Target, a ubiquitin-like domain-containing protein from Lymnaeoidea: MMSGDAVRYCRIEFHCQINQRTISLHQADCGTLTRIMNLKKDLENVFGLPPDQQEWYIREIQLHNEQNLQYYGIKDNSGNRNPFKIFVKNR
Starting nanobody, numbered sequentially along the chain: QVQLQESGGGLVQPGGSLRLSCAASGFISDYNIMRWYRQAPGEEREFVAFILLSYNLTNYADSVKGRFTISRDNGKNTLYLQMNSLKPEDTAVYFCVASTRSGNKSWGQGTQVTVSS

The structures and the binding effects described here were all computed, and however plausible they look, none has been measured.

## Variant 1: Y55V, R101Y

Two mutations were made in the starting nanobody. Y55V replaced a large aromatic residue in CDR2 with a small aliphatic one, and R101Y exchanged a positively charged side chain in CDR3 for an aromatic one with a hydroxyl. The parent had not been placed reliably on the target, so what Tyr55 and Arg101 touched could not be said.

Predicted binding was weaker, and the parent was kept. The variant could not be placed with confidence either, so there are no contacts to explain the drop.

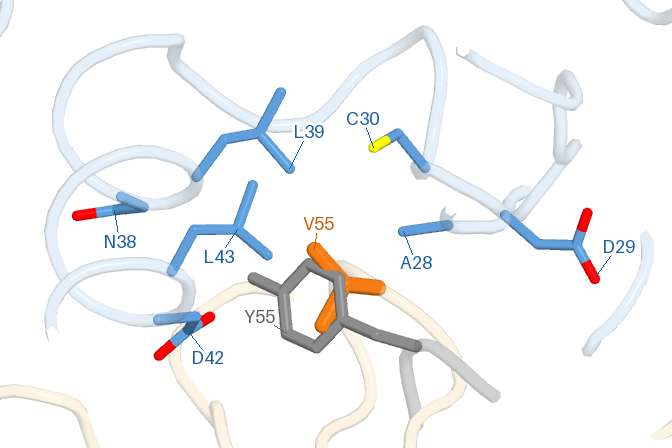
Close-up of Y55V, with the old side chain in gray, the new one in orange and target residues including Asp29, Leu39, Asp42 and Leu43 in blue. In every panel, a dashed line is a polar contact in that particular model; a bond that most other predictions lack is treated as absent in the text.

## Variant 2: I28V, Y55V, R101Y

The same two mutations were made again in the starting nanobody, now joined by I28V in CDR1, which trims one aliphatic side chain to a slightly smaller one. As before, the parent's contacts at all three positions were unknown.

This variant also ranked below the parent, with weaker predicted binding, and was not carried forward. It had no dependable pose, so the effect of I28V cannot be separated from that of the other two.

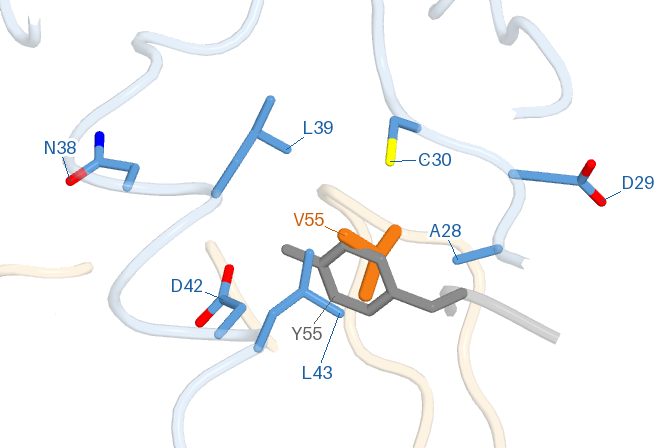
Close-up of Y55V in the triple mutant, with target residues including Asp29, Leu39, Asp42 and Leu43 drawn.

## Variant 3: G26Y, F27L

Both mutations fell in CDR1 of the starting nanobody. G26Y put a large aromatic side chain where there had been none, while F27L swapped an aromatic residue for an aliphatic one. The parent again offered no reliable contacts at either position.

Predicted binding was stronger, and this variant became the new parent. Yet neither Tyr26 nor Leu27 held a lasting contact with the target. The contacts therefore do not explain the gain, and the two mutations were not tested apart.

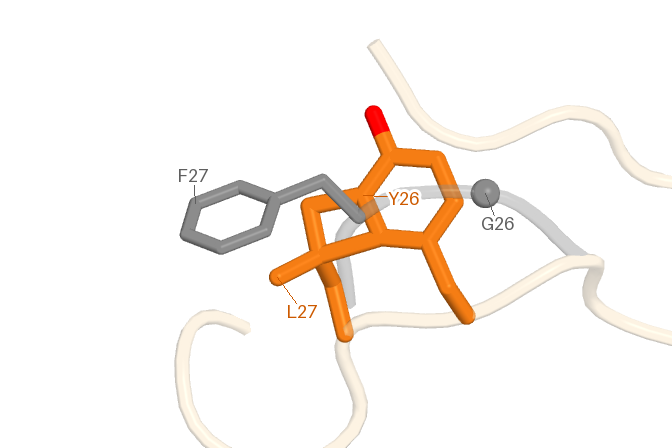
Close-up of G26Y and F27L, with the old binder laid onto the new pose and no target residue close enough to be drawn.

## Variant 4: S54F, Y55V, R101Y

Y55V and R101Y returned on the new parent, together with S54F in CDR2. In this parent, Ser54 made only slight contact with the target's Tyr9 and Asp29. Tyr55 packed against the target's Ala28, Cys30, Leu39 and Asp42, and hydrogen-bonded to Asp29 and Asp42. Arg101 formed a salt bridge with the target's Asp42.

Predicted binding was much stronger, and all three mutations were carried forward. The binder settled into a shifted pose. Phe54 now packed against the target's Val7 and Thr34, with a backbone-to-backbone hydrogen bond to Gly31. Val55 rested on Asp42 and Leu43, and Tyr101 lay against Asn38, Lys41 and Asp42 while hydrogen-bonding to Asp42. Elsewhere, binder Asn32 gained a hydrogen bond to Asp42, Leu53 gained one to Tyr9 through its backbone, and Asn56 packed on Tyr9. Contacts from binder Phe50 and Leu57 to the target's Val46 were lost.

A likely contribution came from the larger nonpolar surface of Phe54, but the parent, the pose and three residues had all changed, so no single mutation can take the credit.

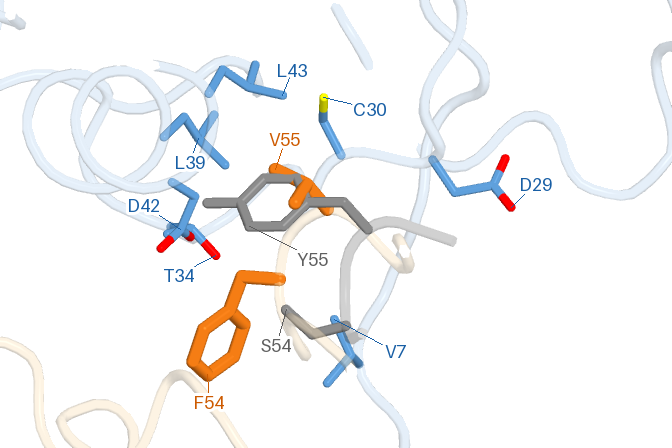
Close-up of Y55V and S54F, with target residues including Val7, Thr34, Asp42 and Leu43 drawn.

## Variant 5: L53V, Y101T

L53V shortened an aliphatic side chain in CDR2, and Y101T replaced the CDR3 tyrosine with a small polar residue. In the parent, Leu53 hydrogen-bonded to the target's Tyr9 through its backbone. Tyr101 packed against the target's Asn38, Lys41 and Asp42 and hydrogen-bonded to Asp42.

The predicted loss of binding was large, and the parent stood. No trustworthy pose came out of the modelling. Threonine keeps a hydroxyl but has no aromatic ring, so lost packing at 101 may be part of the reason, although L53V could also have contributed.

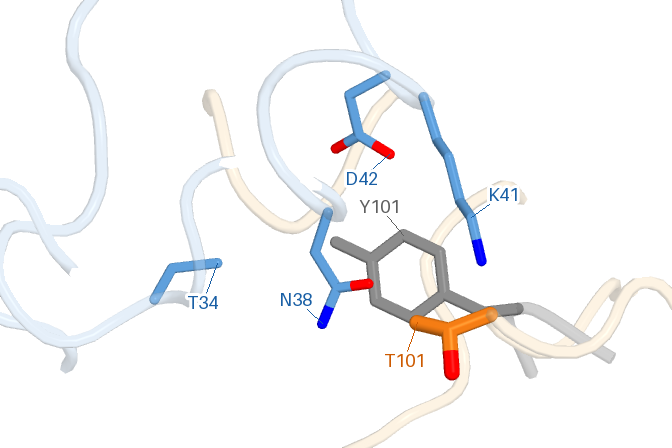
Close-up of Y101T, with the target's Thr34, Asn38, Lys41 and Asp42 drawn.

## Variant 6: I28V, L57I, Y101F

Here I28V in CDR1 and L57I in CDR2 were small aliphatic exchanges, and Y101F removed only the hydroxyl from the CDR3 tyrosine. In the parent, Ile28 just reached the target's Met1, Leu57 packed on the target's Ala28, and Tyr101 combined its packing on the target's helix with the hydrogen bond to Asp42.

Predicted binding was far weaker, so the mutations were dropped. The pose was again unreliable. Phenylalanine retains the ring but cannot hydrogen-bond through its side chain, which suggests that the polar contact with Asp42 matters; the other two mutations leave that unproven.

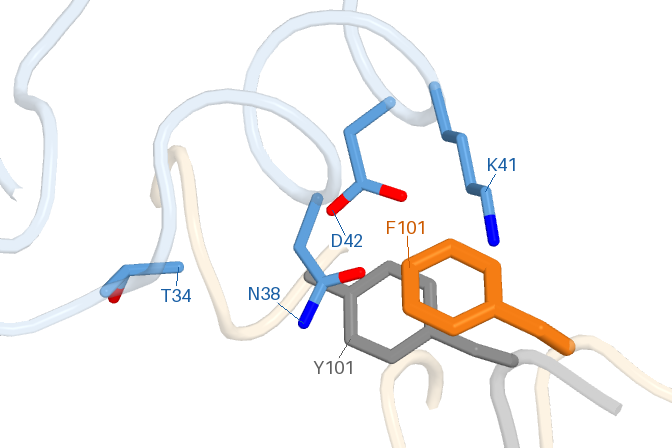
Close-up of Y101F, with the target's Thr34, Asn38, Lys41 and Asp42 drawn.

## Variant 7: F54A, Y101R

F54A cut the CDR2 aromatic back to a methyl group, and Y101R restored the starting arginine in CDR3. In the parent, Phe54 packed on the target's Val7 and Thr34 and made its backbone hydrogen bond to Gly31, while Tyr101 covered Asn38, Lys41 and Asp42.

This pair made predicted binding much weaker, and the parent remained in place. No confident placement was found. Alanine offers far less nonpolar surface than phenylalanine, a probable factor, though the change at 101 came with it.

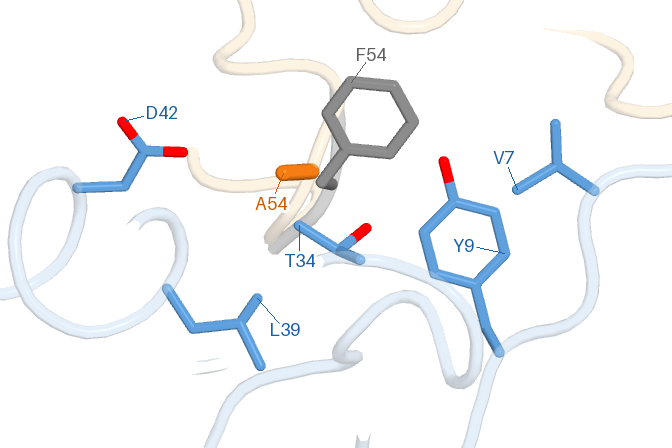
Close-up of F54A, with target residues including Val7, Thr34, Leu39 and Asp42 drawn.

## Variant 8: L53F, N56L, Y101N

Three mutations were combined. L53F and N56L lay in CDR2, the first adding an aromatic ring and the second replacing a polar side chain with a nonpolar one. Y101N put a small polar residue in CDR3. In the parent, Leu53 used its backbone to hydrogen-bond the target's Tyr9, Asn56 packed on Tyr9 and hydrogen-bonded to Asp29, and Tyr101 held its contacts with Asn38, Lys41 and Asp42.

The outcome was much weaker predicted binding, and nothing was carried forward. The new contacts could not be read from an uncertain pose. Leucine cannot replace the side-chain hydrogen bonding of asparagine, and asparagine lacks the ring of tyrosine; either loss may have counted.

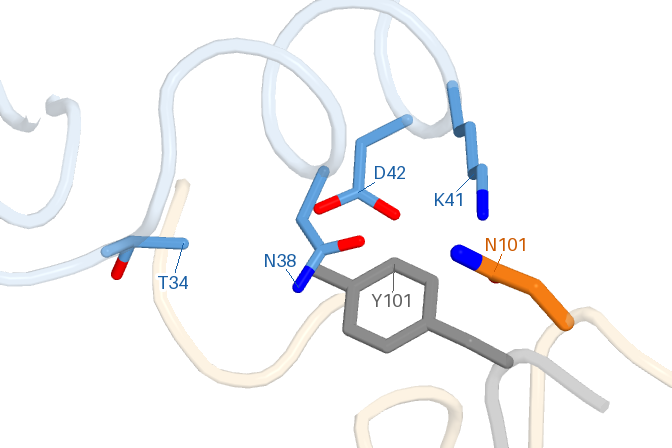
Close-up of Y101N, with the variant laid onto the earlier design's pose and the target's Thr34, Asn38, Lys41 and Asp42 drawn.

## Variant 9: F54L, Y101D

F54L kept a nonpolar side chain in CDR2 but removed its aromatic ring, and Y101D placed a negative charge in CDR3. The parent residues were Phe54, against the target's Val7 and Thr34, and Tyr101, against Asn38, Lys41 and Asp42.

Far weaker binding was predicted, and the parent was retained. The variant had no reliable pose. An aspartate at 101 would bring a negative charge toward the target's own Asp42, so repulsion is a plausible reason, but F54L was not tested separately.

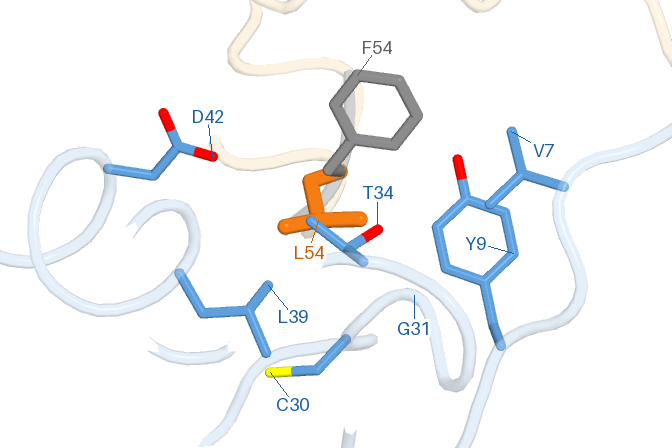
Close-up of F54L, with the variant laid onto the earlier design's pose and target residues including Val7, Gly31, Thr34 and Asp42 drawn.

## Variant 10: N32H, N56Y

N32H in CDR1 and N56Y in CDR2 each replaced an asparagine with a larger, ring-bearing residue. In the parent, Asn32 hydrogen-bonded to the target's Asp42, and Asn56 packed on Tyr9 while hydrogen-bonding to Asp29.

Predicted binding was weaker, though this was not one of the large drops, and the parent was kept. His32 still hydrogen-bonded to Asp42. Tyr56 still packed on Tyr9, but now met Asp29 only through a backbone-to-backbone hydrogen bond. Binder Val55 even gained packing on Leu39. These largely preserved contacts do not clearly explain the decline.

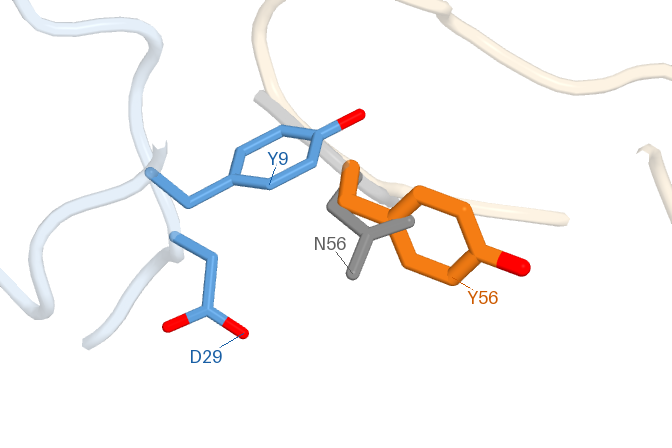
Close-up of N56Y, with the target's Tyr9 and Asp29 drawn.

## Variant 11: F54V, L57P

Both mutations were in CDR2: F54V replaced the aromatic residue with a small aliphatic one, and L57P introduced a proline. Phe54 had packed on the target's Val7 and Thr34 and bonded to Gly31 through its backbone, and Leu57 had packed on Ala28.

Predicted binding fell sharply, and the parent stayed. The modelling gave no dependable pose. Valine is smaller than phenylalanine and has no ring, so reduced packing at 54 is a reasonable inference, with the share due to L57P unknown.

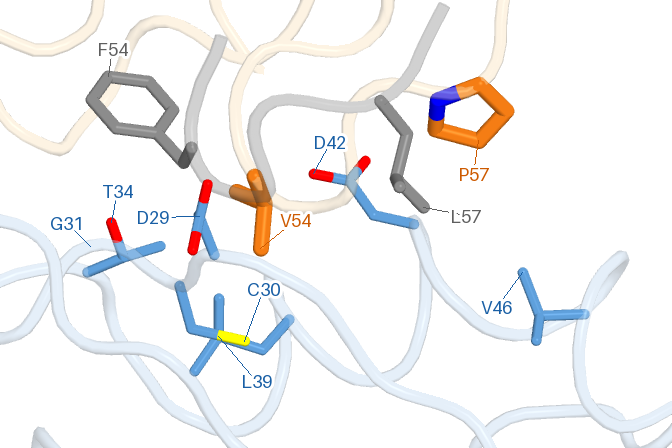
Close-up of F54V and L57P, with target residues including Gly31, Thr34, Leu39 and Val46 drawn.

## Variant 12: L27Y, N32Q

In CDR1, L27Y brought in an aromatic residue and N32Q lengthened a polar side chain. The parent's Leu27 only grazed the target's Met1 and Ser3, whereas Asn32 hydrogen-bonded to Asp42.

Binding was predicted to be much weaker, and neither mutation was carried forward. Tyr27 did gain packing on the target's Val7, and Gln32 kept the hydrogen bond to Asp42. Binder Asn56, however, lost its hydrogen bond to Asp29. That loss may contribute, but it seems too little to account for so large a fall.

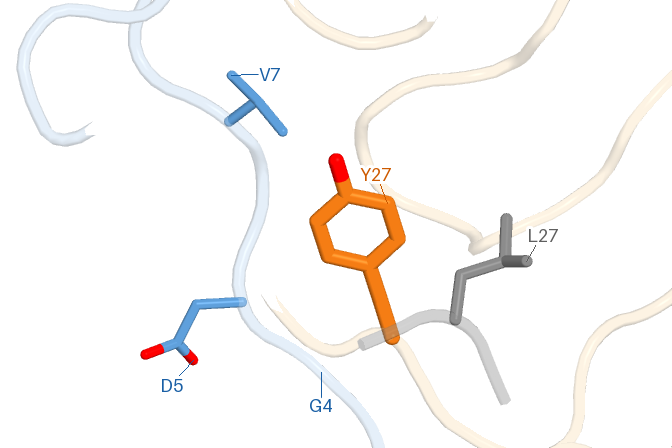
Close-up of L27Y, with the target's Gly4, Asp5 and Val7 drawn.

## Variant 13: L52K, F54Y

Two CDR2 residues changed. L52K replaced an aliphatic side chain with a long, positively charged one, and F54Y added a hydroxyl to the aromatic ring. In the parent, Leu52 made slight contact with the target's Asp42, and Phe54 packed on Val7 and Thr34 with its backbone hydrogen bond to Gly31.

Predicted binding was stronger, and this variant became the parent. Lys52 now hydrogen-bonded through its side chain to the backbone of Asp42, while Tyr54 kept every contact Phe54 had made. The added polar contact from Lys52 probably helped, but the two mutations were not separated.

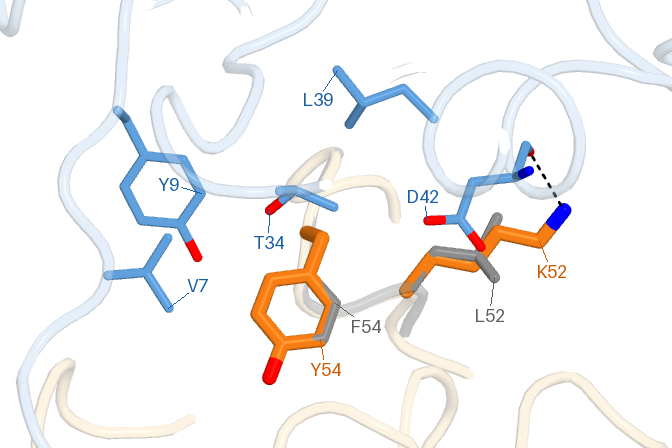
Close-up of F54Y and L52K, with target residues including Val7, Thr34, Leu39 and Asp42 drawn.

## Variant 14: N32Y, Y54A, Y101R

On the parent carrying Lys52 and Tyr54, one mutation was made in each CDR: N32Y, Y54A and Y101R. Asn32 had hydrogen-bonded to the target's Asp42, Tyr54 had packed on Val7 and Thr34, and Tyr101 had packed on Asn38, Lys41 and Asp42 with a hydrogen bond to Asp42.

Much weaker binding was predicted, and the parent was kept. Tyr32 had no lasting target contact. Ala54 kept the backbone bond to Gly31 but packed only on Thr34, and Arg101 packed on Asn38 alone while forming a salt bridge with Asp42. The smaller nonpolar surface at 54 and the lost bond at 32 may both have contributed.

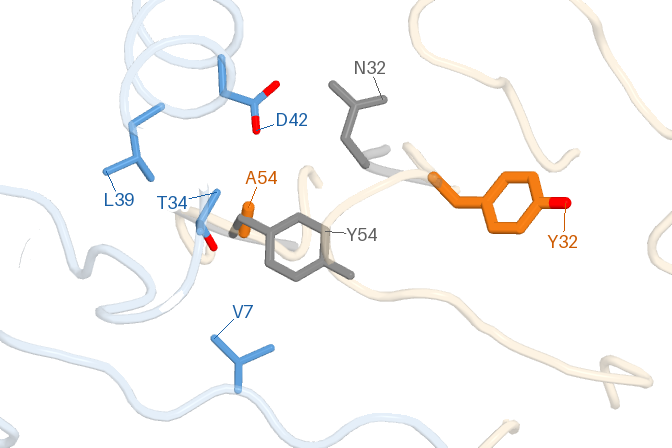
Close-up of Y54A and N32Y, with the target's Val7, Thr34, Leu39 and Asp42 drawn.

## Variant 15: Y26G, Y101R

Y26G returned a CDR1 position to its starting glycine, and Y101R again placed arginine in CDR3. Tyr26 had only brushed the target's Met1, while Tyr101 had its full set of contacts with Asn38, Lys41 and Asp42.

The result was weaker predicted binding, short of a large loss, and the parent remained. Gly26 made no lasting contact. Arg101 packed on Asn38 and Lys41 and formed a salt bridge with Asp42, while binder Asn74, in the framework, lost its packing on Val7. Arginine's positive charge suits Asp42 but not neighboring Lys41, which may be why the salt bridge did not compensate.

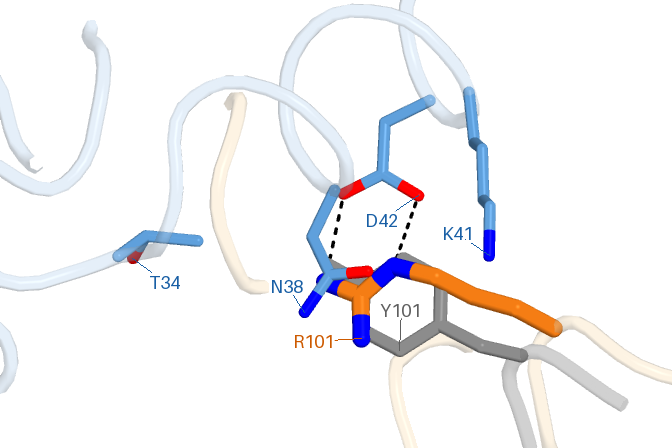
Close-up of Y101R, with the target's Thr34, Asn38, Lys41 and Asp42 drawn.

## Variant 16: L53I, L57Y, Y101V

L53I and L57Y altered CDR2, and Y101V put a small aliphatic residue in CDR3. In the parent, Leu53 hydrogen-bonded to the target's Tyr9 through its backbone, Leu57 lightly touched Gln27, Ala28, Leu43 and Val46, and Tyr101 made its packing and hydrogen-bond contacts around Asp42.

Predicted binding was much weaker, and the mutations were not kept. There was no confident pose. Valine has neither the ring nor the hydroxyl of tyrosine, a likely part of the loss, although the two CDR2 mutations cannot be excluded.

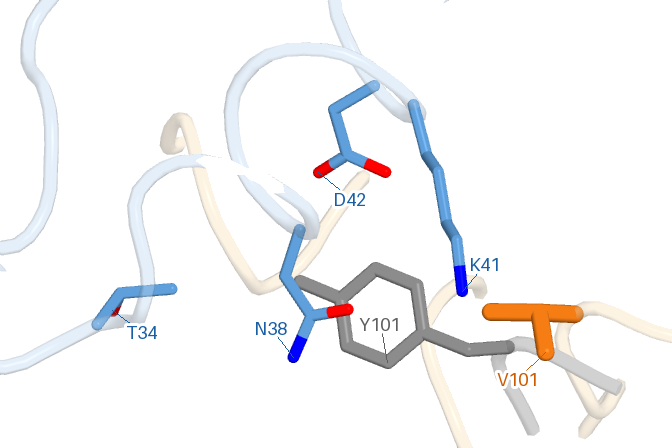
Close-up of Y101V, with the target's Thr34, Asn38, Lys41 and Asp42 drawn.

## The final design

The best design overall was variant 13, with much stronger predicted binding than the starting nanobody. It carries G26Y, F27L, L52K, S54Y, Y55V and R101Y.

Final nanobody: QVQLQESGGGLVQPGGSLRLSCAASYLISDYNIMRWYRQAPGEEREFVAFIKLYVNLTNYADSVKGRFTISRDNGKNTLYLQMNSLKPEDTAVYFCVASTYSGNKSWGQGTQVTVSS

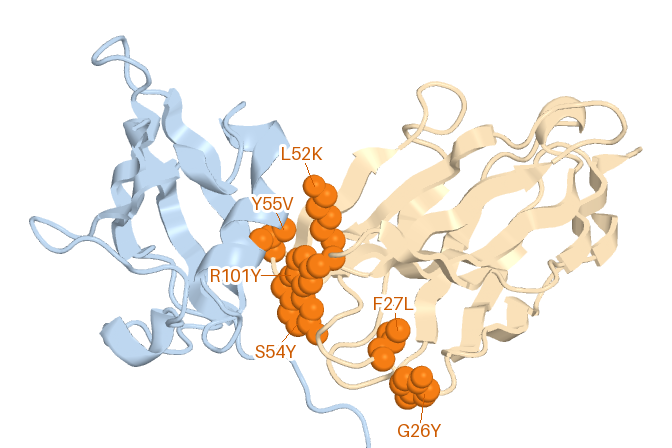
The whole final complex, with the target in pale blue, the binder in pale orange and the side chains that differ from the start shown as orange spheres.

## What this target wants from a binder

The predictions favor a binder centered on the target's Asp42, with CDR2 reaching across to Val7, Tyr9 and Thr34.

At position 101, they favor tyrosine, which combines an aromatic ring with a hydroxyl beside Asn38, Lys41 and Asp42. In the later parents, threonine, phenylalanine, asparagine, aspartate, valine and arginine all appeared in weaker variants. Each came with other mutations, so the pattern is suggestive, not proof.

Position 54 appears to need a large aromatic side chain against Val7 and Thr34. Phenylalanine and tyrosine both featured in gains, while alanine, leucine and valine appeared only in large losses, always with companions.

Polar side chains suit the positions around them. Lys52 reaches the backbone of Asp42, Asn32 hydrogen-bonds to Asp42, and Asn56 bonds to Asp29 while packing on Tyr9. Histidine or glutamine at 32 preserved the bond, yet their variants still ranked lower, so keeping that one contact is not enough. In the framework, Arg72 hydrogen-bonds to Tyr9, and Asn74 packs on Ala6 and Val7 and bonds to the backbone of Val7; neither was mutated.

Val55 fits against Asp42 and Leu43 in the final pose, although the same mutation accompanied weaker predictions in the starting nanobody. Leu53 contributes a backbone bond to Tyr9, and every variant that changed it fared much worse, as did every one that changed Leu57; the causes remain unresolved. Tyr26 and Leu27 came in with a gain but touch the target little, so their role is uncertain.

The changes to avoid first are losing the aromatic ring at 54, losing either the ring or the hydroxyl at 101, and placing a negative charge near Asp42.